The target was a cyclic nucleotide-binding/CBS domain-containing protein from Variovorax, possibly a single domain of it.

Target sequence: MTKTPISSLMQQPVCSVGMDDSVAQIEALLASKRLTWVPVLEPGRGEVVGVVSASDLVGFHAQGRDAAATRAWQMCSYKPIVVDADTPVSVVAALMVERGIHHVVVTRGGGIAGVVSSLDFVRTFAAPGQAPGAGRASTAGE

Starting minibinder sequence: MSAVARELARRLEELARRVKDPDELFREGRAVIREMKEEGYDVTSEVTQNGLETVREAAERLLQ

Backbone model:
């Protein structure tokens, strides 16, 4: 268990957005895919540079800003929590507890490989003999 | 602060003094980070993220 890589729990494929996508496009994606957050990628390289969460959008709208006229780079969080796909699940769990976070981006070779939520860990305890939600789009929101 | 982070900060401050359009400032700040990577600087993810936050803050001041 402690040597099991985080890639065994991560969700794929990953829905993501680019830095130049509008907040309106991000909201549409979150709604259509029933997601509570998405990673933000730098164009051309696919490097994860940020995240947009539902709570970020609440703050955004509280400021009265125009979703169609605002882009991800203007409002996203530039502090994503990123781990390598080979990182042991125990290390990722400890990191999530230590930092008080519920979502982690998983990378392989510098590119996004998947996402992990607290629910992914919970699933392993709720149904230990069953396969995780393999083949579904990433989300903590279901 | 690393030497790479200091050099990025220097370039971004110089950029912010010259560029007064918020969209151009952010676009050019991203270009500075990319140019440093191409020049062989070891621009880590953390340095990139801090640099983007810095140039966004400068661009937001222009929007006020």
């Amino acid at each position: 268990m402690t040597k099991t890589p985080i890639s065994s729990l991560m969700q794929q494929p990953v829905c993501s957005v680019g830095m130049d996508d509008s907040v309106a496009q991000i909201e549409a994606l979150l709604a259509s895919k029933r997601l509570t957050w998405v990673p933000v990628l730098e164009p051309g390289r696919g490097e994860v540079v940020g995240v947009v969460s539902a709570s970020d959008l609440v703050g955004f709208h509280a400021q009265g800003r125009d979703a169609a006229a605002t882009r991800a780079w203007q409002m996203c969080s530039y502090k994503p929590i990123v781990v390598d796909a080979d990182t042991p699940v125990s290390v990722v769990a400890a990191l999530m507890v230590e930092r008080g976070i519920h979502h982690v981006v998983v990378t392989r070779g510098g590119g996004i490989a998947g996402v992990v939520s607290s629910l992914d860990f919970v699933r392993t305890f709720a149904a230990p003999g069953q396969a995780p939600g393999a083949g579904r789009a990433s989300t903590a929101g279901e | 602060m690393s030497a790479v982070a200091r050099e990025l900060a220097r370039r971004l401050e110089e950029l912010a003094r010259r560029v007064k359009d918020p969209d151009e400032l952010f676009r050019e700040g991203r270009a500075v980070i990319r140019e440093m990577k191409e020049e062989g600087y070891d621009v880590t993810s953390e340095v990139t993220q801090n640099g983007l936050e810095t140039v966004r803050e400068a661009a937001e001041r222009l929007l006020q």

All structures and effects on binding below came from computational prediction, so they are plausible estimates rather than measurements.

## Mutant 1

R56H, in the binder's third helix, ranked lower than the starting sequence. Arg56 had lain against target Trp73, Gln74 and Tyr78 and hydrogen-bonded to the backbone of Trp73 and Cys76. Histidine kept only Tyr78, probably being too short to span this surface.

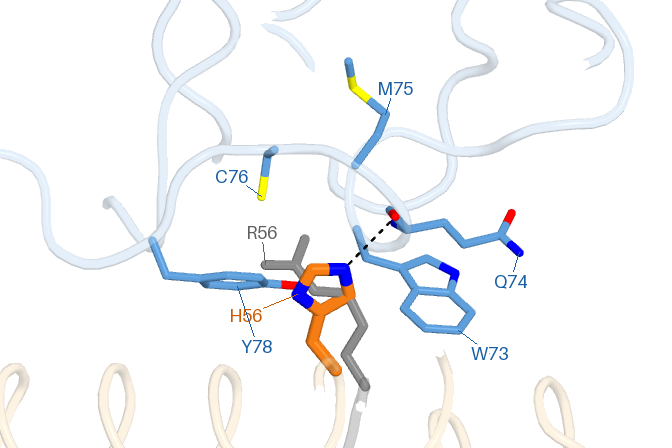
R56H beside target Trp73, Gln74, Cys76 and Tyr78, with the old side chain gray, the new one orange and target residues blue. These views use one predicted model apiece and draw its polar contacts as dashes; the text goes by what most predictions agree on, which may be fewer bonds.

## Mutant 2

R56K ranked higher and became the parent sequence. Lysine lost the backbone hydrogen bonds but still reached target Trp73, Gln74 and Tyr78, suggesting that a long, flexible chain mattered more than those bonds. The binder also moved: its Asp23 gained a hydrogen bond to target Trp73 and approached the like-charged Asp20, while its Lys37 lost a salt bridge to target Glu47.

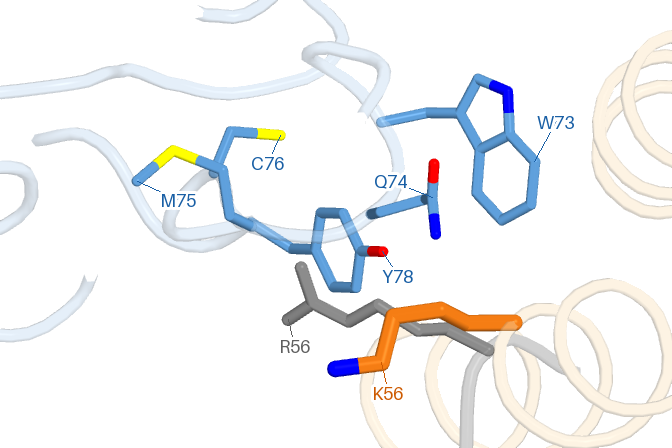
R56K with target Trp73, Gln74, Cys76 and Tyr78.

## Mutant 3

S45D, in helix 3, was expected to hurt binding severely. Ser45 had no persistent target contact in the parent sequence. Aspartate only grazed target Arg99, and binder Asp23 lost its packing against target Asp20. These small changes did not explain so large a drop.

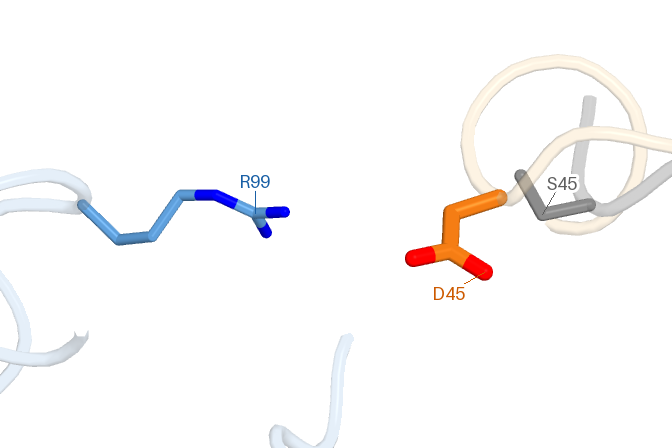
S45D with target Arg99.

## Mutant 4

D23A, F26I, L52M and L63V together ranked far lower, and the binder could not be placed reliably. In helix 2, Phe26 had nestled among target Met19, Val49, Trp73 and Tyr78, and Asp23 had bonded to target Arg71 and Trp73. Binder Leu52 and Leu63 had touched Tyr78 and Trp73, respectively. Losing the aromatic ring or the carboxylate may have mattered, but neither was tested alone.

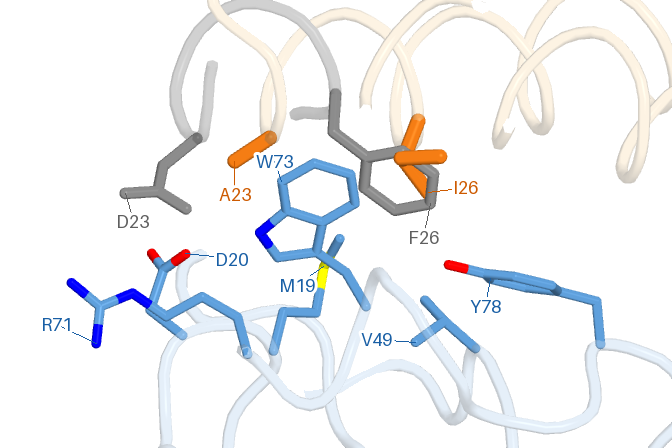
F26I and D23A with target Met19, Val49, Arg71, Trp73 and Tyr78.

## Mutant 5

L52V alone ranked far below the parent sequence and left the binding mode uncertain. Leu52, in helix 3, had rested against target Tyr78. Valine is shorter and less favorable in helices, so it may have missed the ring or weakened the helix.

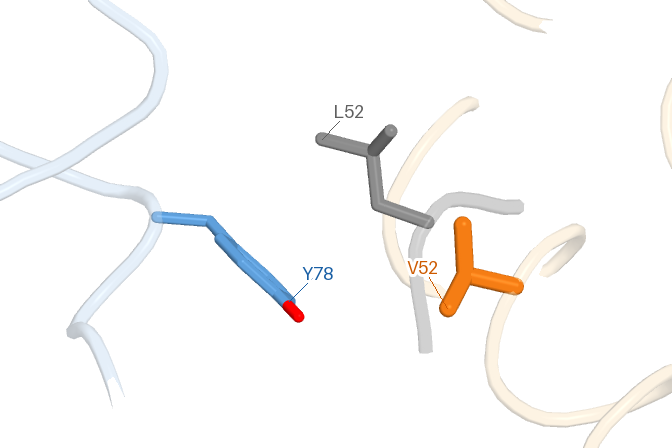
L52V with target Tyr78, the mutant superimposed on the parent's pose.

## Mutant 6

D23R, R34I, Q49H and L63Y were jointly expected to hurt greatly, and gave no dependable complex. D23R put a positive charge where aspartate had paired with target Arg71, and R34I removed the partner of target Glu42 and Glu47. Binder Gln49 and Leu63 had touched target Lys79 and Trp73, respectively. Disrupted charge pairing was one plausible cause.

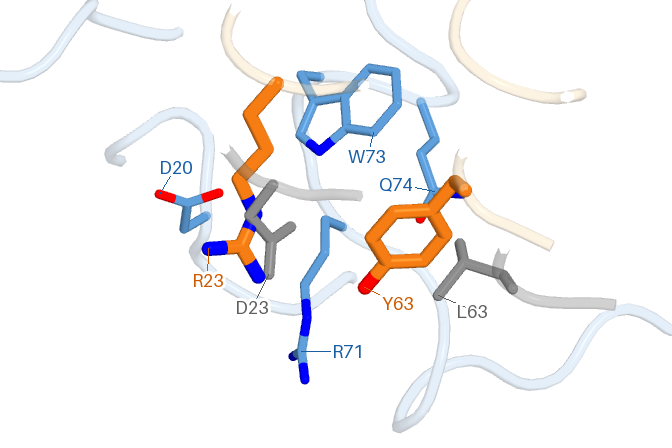
D23R and L63Y with target Asp20, Arg71, Trp73 and Gln74.

## Mutant 7

Combining F26L, R27Q, K56S and L63M gave a much lower rank and no trustworthy placement. Binder residues 26, 56 and 63 had all contacted target Trp73, while Arg27 had formed a salt bridge with target Asp20. Smaller side chains at 26 and 56 probably covered less of the aromatic surface.

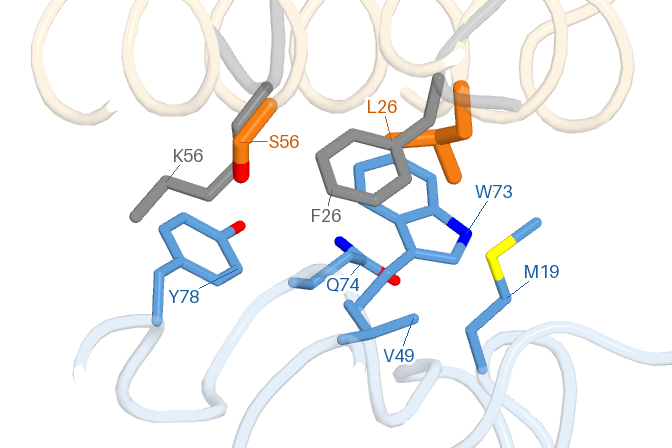
F26L and K56S with target Met19, Trp73, Gln74 and Tyr78, the mutant superimposed on the parent's pose.

## Mutant 8

The mutant carrying F26W, R27K, R30T and E53W ranked far lower, with its position on the target unresolved. Threonine could not reproduce the salt bridges from binder Arg30 to target Glu42 and Glu47. Tryptophans at 26 and 53, both positions that had met target Tyr78, may have crowded the interface, though no replacement was isolated.

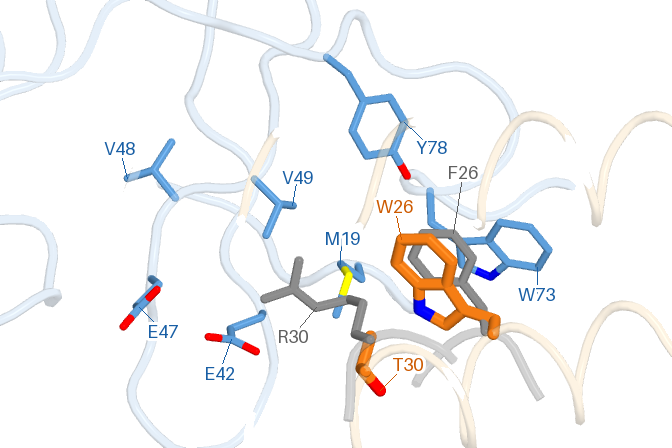
F26W and R30T with target Met19, Glu42, Glu47, Val49, Trp73 and Tyr78.

## Mutant 9

A9E, R30V and Q49R were expected to hurt considerably. Binder Val30 lacked arginine's salt bridges and only brushed target Met19, while Arg49 met target Val49, Tyr78 and Pro80, where glutamine had touched Lys79. Position 9, in helix 1, stayed off the interface. The binder settled differently and its Asp23 lost the hydrogen bond to target Trp73, which may have contributed.

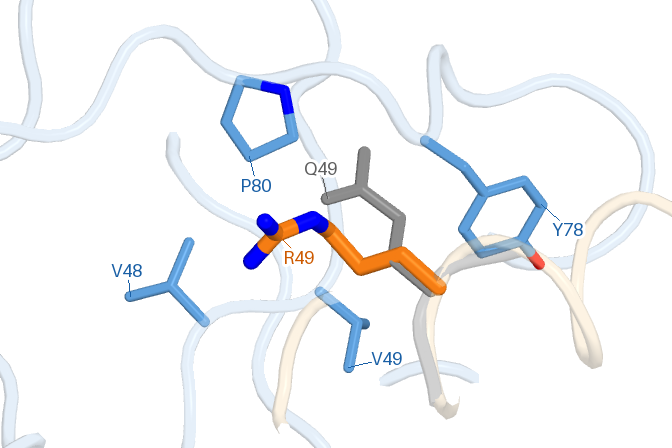
Q49R with target Val49, Tyr78 and Pro80, the old binder superimposed on the new pose.

## Mutant 10

R30V, A31R, S45D and T48E together ranked higher, and all were carried forward. In helix 3, Asp45 and Glu48 both formed salt bridges with target Lys79, where serine and threonine had made no lasting contact. Binder Val30 gave up arginine's salt bridges but still touched target Val49, and Arg31 had no regular partner.

The acidic pair plausibly drove the gain, although it was not isolated. S45D and R30V had each appeared in a much lower-ranking mutant, so their effects seemed to depend on the accompanying replacements.

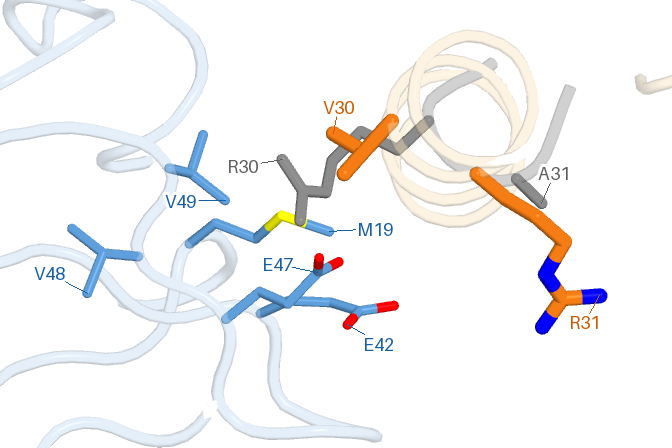
R30V and A31R with target Met19, Glu42, Glu47 and Val49.

## Mutant 11

R18E, Q49R and N50R were expected to help, and this mutant became the new parent sequence. Binder residue 49 exchanged a contact with target Tyr78 for one with Lys79, while residues 18 and 50 remained off the interface. The contacts offered no clear explanation for the gain.

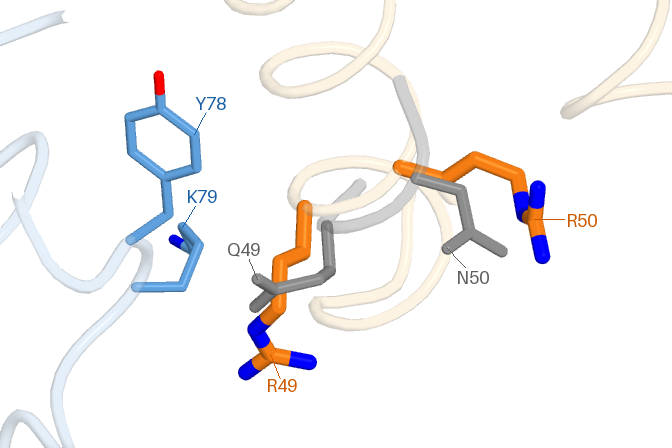
Q49R and N50R with target Tyr78 and Lys79.

## Mutant 12

With P22M, F26M and D45G, the rank fell steeply and no reliable complex emerged. Binder Pro22 had touched target Trp73, Phe26 had occupied the hydrophobic patch, and Asp45 had paired with target Lys79. Methionine lacks phenylalanine's flat ring, and glycine both removes the charge and tends to destabilize helices; any of these changes could have contributed.

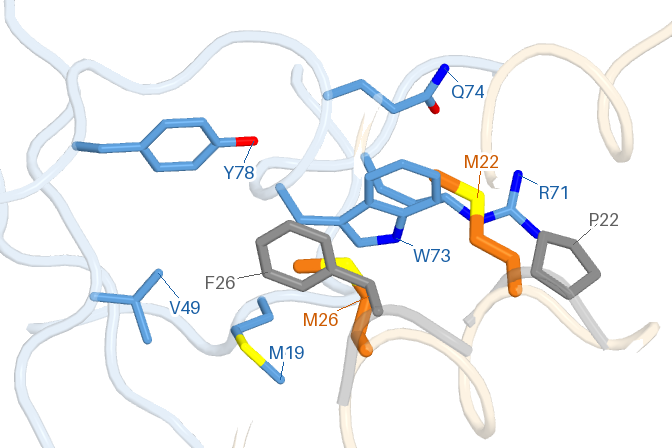
F26M and P22M with target Met19, Val49, Trp73 and Tyr78, the mutant superimposed on the parent's pose.

## Mutant 13

D23N, R34K, L52F and L63V ranked much lower, although many contacts survived. Binder Asn23 hydrogen-bonded to target Asp20 and Trp73 but lacked the salt bridge to Arg71. Binder Lys34 and Val63 retained target Glu47 and Trp73, respectively. The bulkier Phe52 met target Cys76, Ser77 and Tyr78, while binder Phe26 lost Tyr78. The missing charge pair and this repacking were both possible causes.

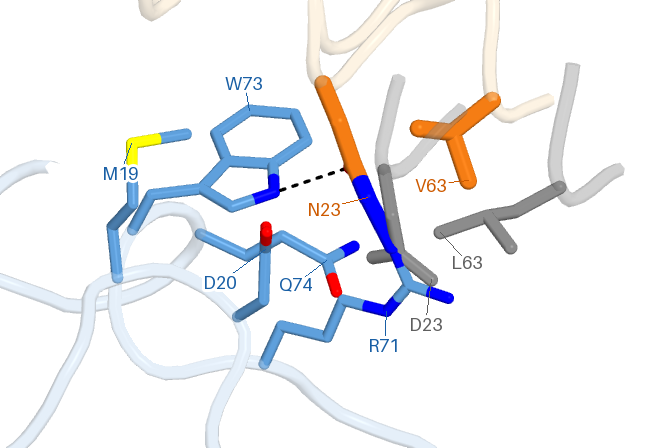
D23N and L63V with target Asp20, Arg71 and Trp73.

## Mutant 14

D23R, V30K, K56W and L63S were expected to hurt badly, and the prediction settled on no credible arrangement. The charge facing target Arg71 was again reversed, and lysine replaced a valine that had made only glancing contacts. Rigid tryptophan at 56 and small, polar serine at 63 may also have fitted poorly against target Trp73.

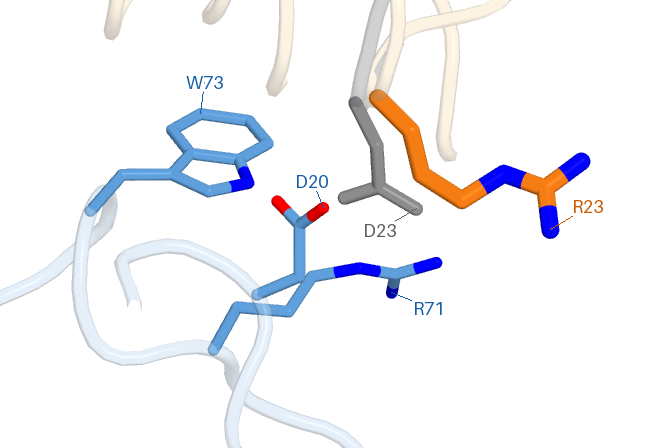
D23R with target Asp20, Arg71 and Trp73, the mutant superimposed on the parent's pose.

## Mutant 15

E38L, in helix 2, left the rank essentially unchanged and was not retained. Glu38 had formed a salt bridge with target Arg45, whereas leucine found no consistent partner, and binder Glu60 lost its packing against target Gln74. The salt bridge therefore appeared dispensable.

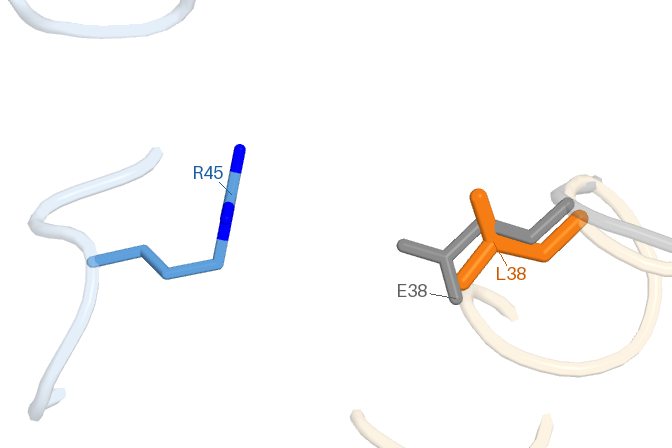
E38L with target Arg45.

## Mutant 16

F26L, E38L, D45M and K56M ranked far beneath the parent sequence and could not be positioned with confidence. Since E38L alone had been neutral, the other replacements were likelier causes. They removed the binder's ring at 26, its salt bridge from 45 to target Lys79, and its charge at 56 beside target Trp73, Gln74 and Tyr78.

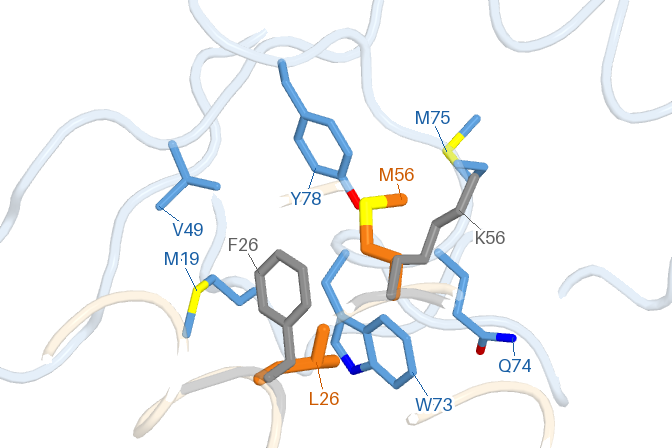
F26L and K56M with target Met19, Trp73, Gln74 and Tyr78, the mutant superimposed on the parent's pose.

## Final design and target preferences

Mutant 11 was the best overall, ranking far higher than the start with a confidently predicted interface. It carried R18E, R30V, A31R, S45D, T48E, Q49R, N50R and R56K.

Final sequence: MSAVARELARRLEELAREVKDPDELFREGVRVIREMKEEGYDVTDEVERRGLETVKEAAERLLQ

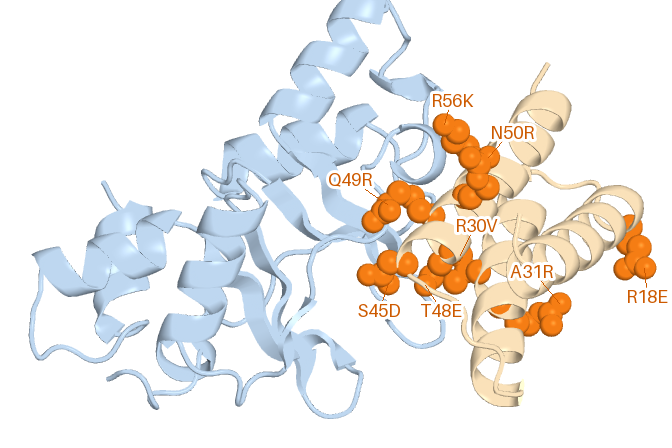
The final complex, with the target pale blue, the binder pale orange and side chains differing from the start as orange spheres.

The predictions favored covering the target's Met19, Val49, Trp73 and Tyr78 with binder helices 2 and 3. Single replacements gave the clearest evidence: position 52 preferred leucine to valine, and position 56 preferred long, flexible lysine to arginine, with histidine lower still. Binder Phe26 spanned this patch, and Pro22, Ala59 and Leu63 lined target Trp73. Every mutant altering Phe26 or Leu63 ranked far lower, though always with other replacements present.

Around this core, the predictions favored complementary charges: binder Asp23 facing target Arg71, Arg27 facing Asp20, Arg34 facing Glu47, and Asp45 with Glu48 facing Lys79. Salt bridges from binder position 38 and, in a suitable background, position 30 could be spared. The changes to avoid, by these predictions, were shortening the side chains at 52 or 56, introducing Asp45 on its own and, less certainly, replacing Phe26 or neutralizing or reversing the charge of Asp23.